Biochemist: The target is bacterial nitrous-oxide reductase, with this sequence: MGEPHYAQALPADVLKDKVAKIYPIEKNHHPDAVKSEKDARVERRGNEVHVYMTAIRSHFTPDNIEGIQVGDTVYFHVTNLEQDWDIPHGFAVFGSENAELLIMPGETKTLKWLPKKVGVYPFYCTDFCSALHQEMQGYVRVSEPGANVPISYGTGK

The starting minibinder is: MSREEFYRIGKEEISPEVLERALERGREELRRRGVRVSEEALEKLAIWMLMIYKRARGSVDSEDANDLALGLTEALAVDPVIRRLLGL

Here is the predicted structure of the unmutated complex.
Amino acid sequence: MGEPHYAQALPADVLKDKVAKIYPIEKNHHPDAVKSEKDARVERRGNEVHVYMTAIRSHFTPDNIEGIQVGDTVYFHVTNLEQDWDIPHGFAVFGSENAELLIMPGETKTLKWLPKKVGVYPFYCTDFCSALHQEMQGYVRVSEPGANVPISYGTGK
Amino acid sequence: MSREEFYRIGKEEISPEVLERALERGREELRRRGVRVSEEALEKLAIWMLMIYKRARGSVDSEDANDLALGLTEALAVDPVIRRLLGL
């Protein structure tokens, strides 16, 4: 953990005593927030599937999800865990009719997706420089309705 | 890593058989849906999606390629972000 550049604008002894590093996630009171990668999870609630996901520069967690089926309503609750205040992350799912999310450090935002077709659908970070950043990606497998494949997911790291 | 370097690496890491399966299925589905994309764009997108899957799962086979082609063609048909990126 490095001190931000602006730390040079304050006396060093003040920095030691007054600036306990305050990470953006500490200000997040969103009910669907995921405060740590270990808390990322996928929960089925009838026809709703809730994905509690974290985003940080090298990956999403979880980064692979199975057991969704056509007819489910999928909610991706994505929390940006970046400790620097200036690193946003995007989130989009292939095949979604919705626009991408832009999630600032410490924020939680939700993308709703109603998959219409069986298939494997990547999701990815849509940051300013790349639509398909290879290091921040994952997939969702959507199965036939009634297949009743159990929810499973991996952290991939 | 640039998109072109990722595509080049993907061509090395994805077997020709798996890639061709995704392309064959993708061409069939795009034709059925009336969506036209260049062969180059289809190949690049197929490689990107196959690499995403392989890196998450550790491997990718021809059955996976079929499922990926279904997701790809759905995105090309309805996804406004993907369509905008490709000028569709």

Structural biologist: Every structure and binding verdict here comes from computation, not experiment.

Biochemist: Trial 1 changes the binder's M to V at position 49, E to D at 74 and L to Y at 85. What do the original residues touch?

Structural biologist: M49 packs against the target's F94 and P122, and E74 against its K117 and Y121; L85 has no lasting partner. The variant ranks far lower, with no reliable placement on the target. Shortening two contacting side chains may be responsible, but no mutation is tested alone.

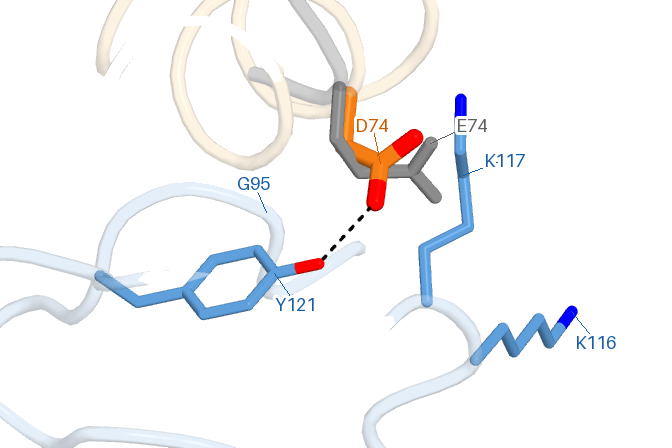
E to D at position 74 near target K117 and Y121, with the old side chain gray, the new one orange and target residues blue. Throughout, dashed lines are the polar contacts of just the one model drawn; the text follows the consensus of the predictions, so the two can differ.

Biochemist: Trial 2 returns to the start: R to M at position 57, A to N at 75, V to S at 81?

Structural biologist: R57 forms a salt bridge with target E66 and a hydrogen bond with Y139. A75 rests on target F94, and V81 grazes E100 and Y124. This is far inferior by the score, and the pose is uncertain. Methionine cannot replace arginine's polar interactions, one plausible cause.

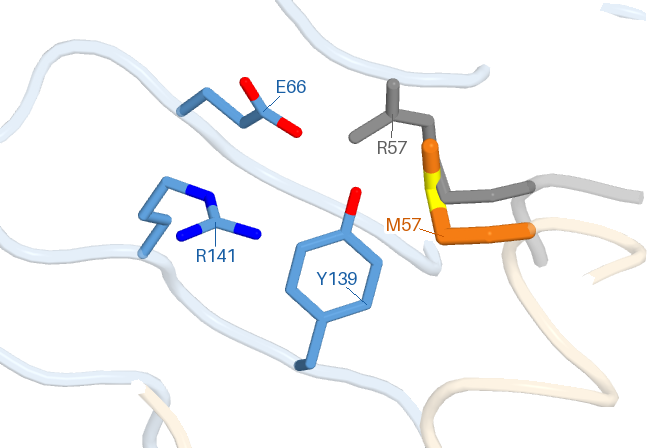
R to M at position 57, with target E66, Y139 and R141.

Biochemist: Trial 3 has L to F at position 45, Y to N at 53 and L to T at 70.

Structural biologist: Y53 lies against target V120 and Y139 and hydrogen-bonds to R141. L70 skims target V118 and G119, while L45 makes no consistent contact. The model finds binding much less likely and settles on no pose. Asparagine probably cannot span what the tyrosine covers.

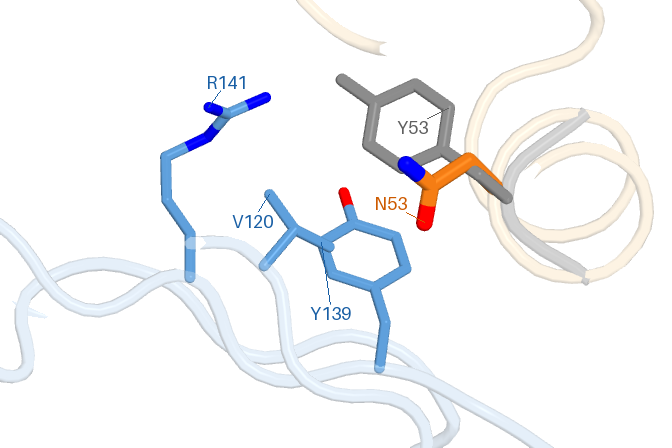
Y to N at position 53, overlaid on the earlier pose, with target V120, Y139 and R141.

Biochemist: And trial 4, with I to D at position 52, Y to L at 53 and L to F at 68?

Structural biologist: I52 sits on target P122, Q137 and G138, while Y53 and L68 share target V120. The combination is computed to be highly unfavorable, with no dependable complex. Burying aspartate may be costly, and leucine lacks tyrosine's hydroxyl.

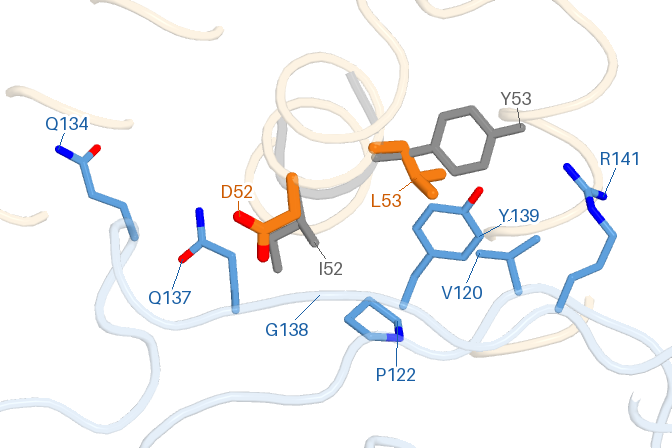
I to D at position 52 and Y to L at 53, overlaid on the earlier pose, with target V120, P122, Y139 and R141.

Biochemist: Trial 5 makes R to F at position 3, L to I at 68 and V to N at 78.

Structural biologist: R3 has no regular partner, L68 touches target V120, and V78 touches target E97. This ranks higher and becomes the baseline, carrying all three mutations forward. F3 now packs on target L132, I68 keeps V120, and N78 has no steady contact. The added hydrophobic packing may help, though its share is unknown.

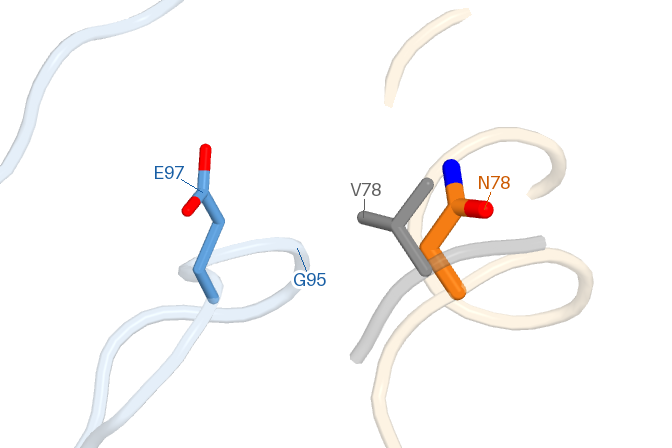
V to N at position 78, with target G95 and E97.

Biochemist: What about trial 6: S to F at position 2, E to N at 74, D to H at 79?

Structural biologist: S2 has no stable contact, E74 lies along target K117 and Y121, and D79 brushes target V93, F94 and G95. It ranks far below the baseline and cannot be placed confidently. Removing negative charge beside target K117 could contribute.

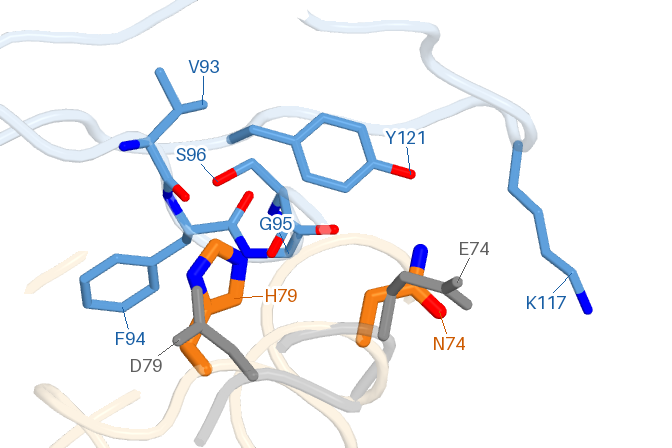
D to H at position 79 and E to N at 74, overlaid on the earlier pose, with target F94, G95, K117 and Y121.

Biochemist: Trial 7 takes W to F at position 48, I to A at 52 and D to E at 64.

Structural biologist: W48 covers target F94, Y124 and L132. I52 meets target P122 and Q137 through Y139, and D64 pairs with target R141. Binding is much less likely by the model, with no trustworthy pose. Shrinking two neighbors on one helix face probably leaves a gap.

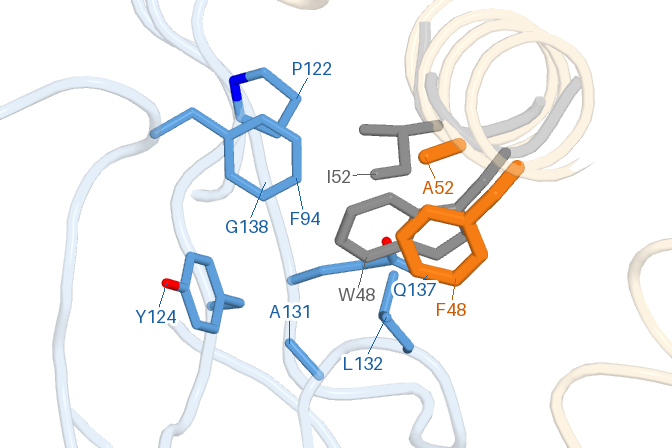
W to F at position 48 and I to A at 52, with target F94, P122, Y124 and L132.

Biochemist: In trial 8 it is I to Q at position 68, L to G at 72 and L to P at 85.

Structural biologist: I68 packs on target V120, L72 only grazes it, and L85 lacks a steady partner. The result is greatly inferior by the score, its placement unresolved. Glycine and proline both tend to destabilize helices, so the fold itself may suffer.

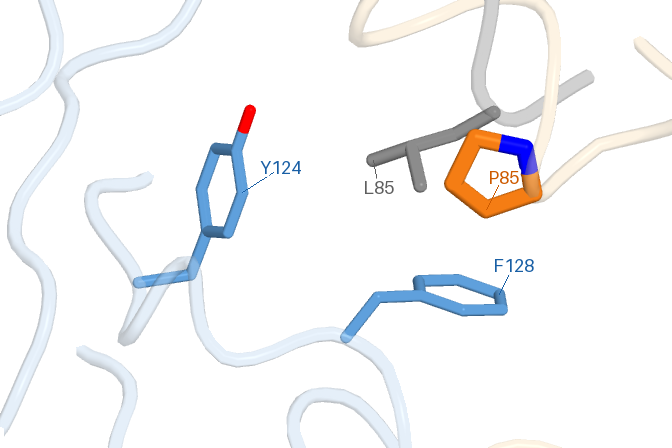
L to P at position 85, overlaid on the earlier pose, with target Y124 and F128.

Biochemist: Trial 9: W to R at position 48, A to M at 56, R to Y at 57?

Structural biologist: W48 occupies the target's F94, Y124 and L132 patch, and A56 nestles against target N64 and Y139. R57 hydrogen-bonds to those two and pairs with E66. This is computed to be very unfavorable, and no clear pose emerges. Charge on a hydrophobic patch, crowding at 56 and the missing salt bridge are all possible causes.

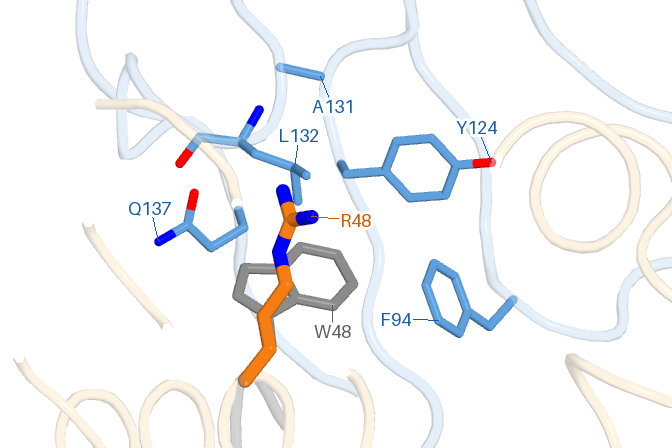
W to R at position 48, overlaid on the earlier pose, with target F94, Y124 and L132.

Biochemist: Trial 10 uses W to Q at position 48, E to D at 74 and I to E at 82.

Structural biologist: W48 and I82 both touch target F94 and Y124, and E74 touches target K117 and Y121. The variant ranks lower. Q48 hydrogen-bonds to target Q137, D74 to Y121 and E82 to Y124, but those bonds apparently cannot repay the lost tryptophan packing. D74 keeps both partners, so that mutation need not explain trial 1.

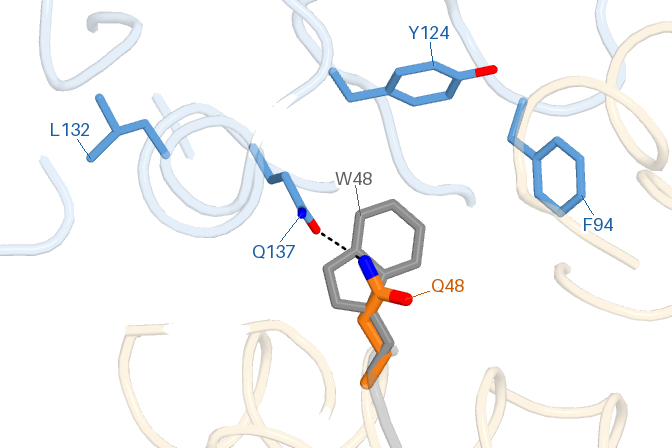
W to Q at position 48, with target F94, Y124, L132 and Q137.

Biochemist: How about trial 11, with L to V at position 70, A to V at 75 and I to L at 82?

Structural biologist: L70 rests on target V118, A75 on F94, and I82 on F94 and Y124. By the score, it is inferior. V70 shifts to target K117 and G119, and V75 adds P122, while L82 and W48 both lose F94. Valine may disturb the fit around that ring, although other residues gain contact with it.

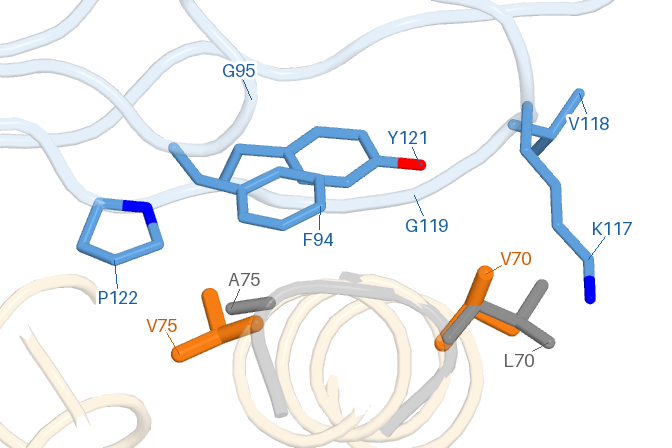
L to V at position 70 and A to V at 75, with target F94, V118 and P122.

Biochemist: Trial 12 brings M to Y at position 49, E to F at 63 and G to F at 71.

Structural biologist: M49 packs on target P122. E63 is just within reach of target R141, and G71 of G119 through Y121. The model rates binding far less likely and offers no firm pose. A ring replacing glycine may hold the helix away from the target strand.

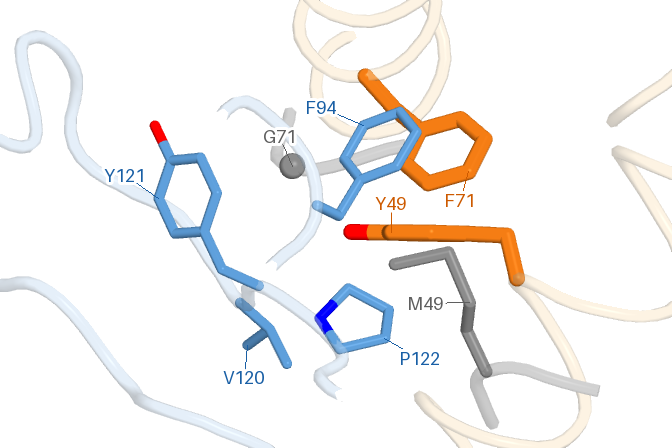
G to F at position 71 and M to Y at 49, with target V120, Y121 and P122.

Biochemist: Trial 13 has A to S at position 56, D to S at 64 and L to A at 72.

Structural biologist: A56 touches target N64 and Y139, D64 forms a salt bridge with target R141, and L72 skims V120. These mutations are computed to be favorable and enter the baseline. S56 keeps both partners, S64 hydrogen-bonds to R141, and A72 has no regular contact. The salt bridge seems dispensable, but the contacts don't explain the gain.

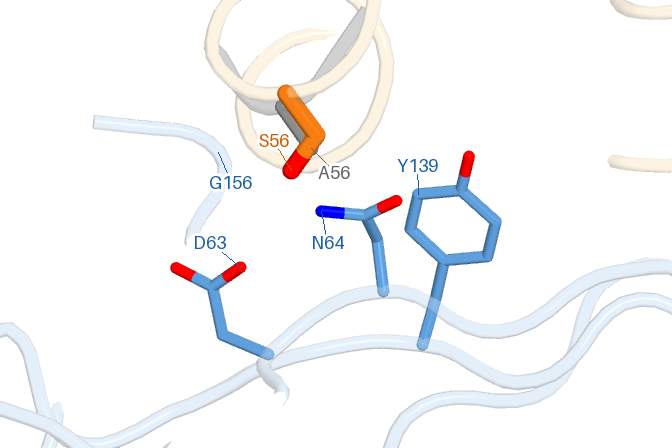
A to S at position 56, with target N64 and Y139.

Biochemist: Trial 14 makes L to V at position 45, S to A at 56 and I to F at 82.

Structural biologist: In this baseline, L45 lacks a steady partner, S56 meets target N64 and Y139, and I82 hardly reaches target Y124. The variant is superior by the score and becomes the baseline. F82 packs on target F94 and P122, A56 keeps N64, and V45 still has no partner. The binder's M1 also engages target E135. Aromatic packing at 82 is a likely, though unisolated, contributor.

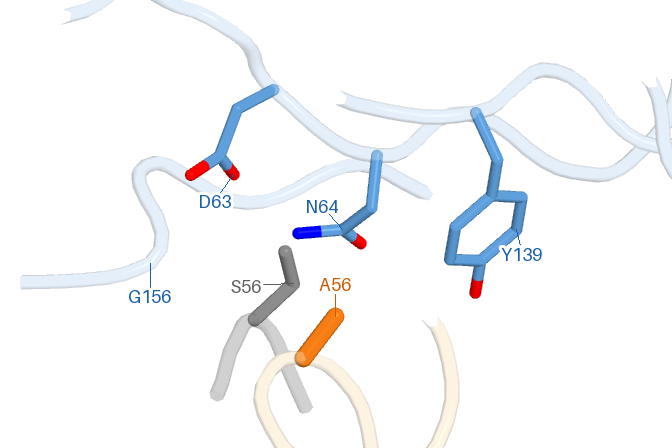
S to A at position 56, with target N64 and Y139.

Biochemist: And trial 15: R to G at position 33, Y to H at 53, R to M at 84?

Structural biologist: R33 sits near the target's like-charged K117, and R84 has no lasting contact. Y53 hydrogen-bonds to target E66 and R141 and packs on V120 and Y139. This ranks far lower. H53 retains E66 and Y139 but loses V120 and R141, suggesting that tyrosine's reach matters. G33 removes the possible repulsion but may loosen its helix.

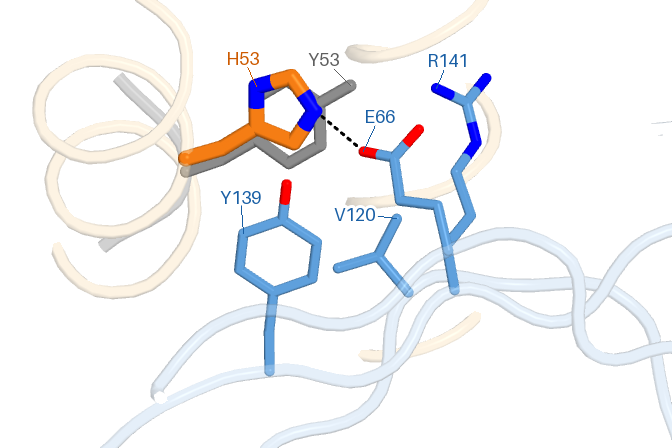
Y to H at position 53, with target E66, V120, Y139 and R141.

Biochemist: Which design is best overall?

Structural biologist: The one from trial 14, which ranks far above the start and has a confidently predicted interface: MSFEEFYRIGKEEISPEVLERALERGREELRRRGVRVSEEALEKVAIWMLMIYKRARGSVDSESANDIALGATEALANDPVFRRLLGL

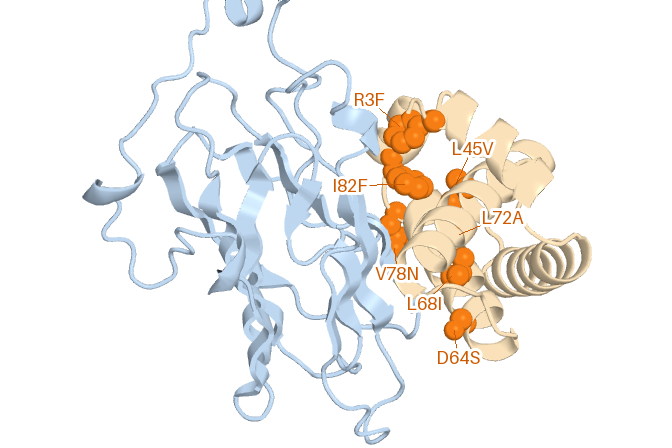
The final complex, with the target pale blue, the binder pale orange and side chains differing from the start as orange spheres.

Biochemist: So what does this target want from a binder?

Structural biologist: The predictions favor hydrophobic cover for the target's F94, V120, P122 and Y124, supplied by the binder's W48, M49, I68 and F82, with F3 alongside and I52 against target Q137 through Y139. At the polar edge, they favor Y53 and R57 reaching target E66 and Y139, and serine at 64 meeting R141. The binder's D67 bonds backbone to backbone with target V120, and E74 pairs with target K117.

They favor small residues at 56, 71 and 75. They disfavor variants that replace W48, Y53 or R57, shrink I52, or put glycine or proline into helices. Because the mutations come in groups, each single-position preference remains an inference.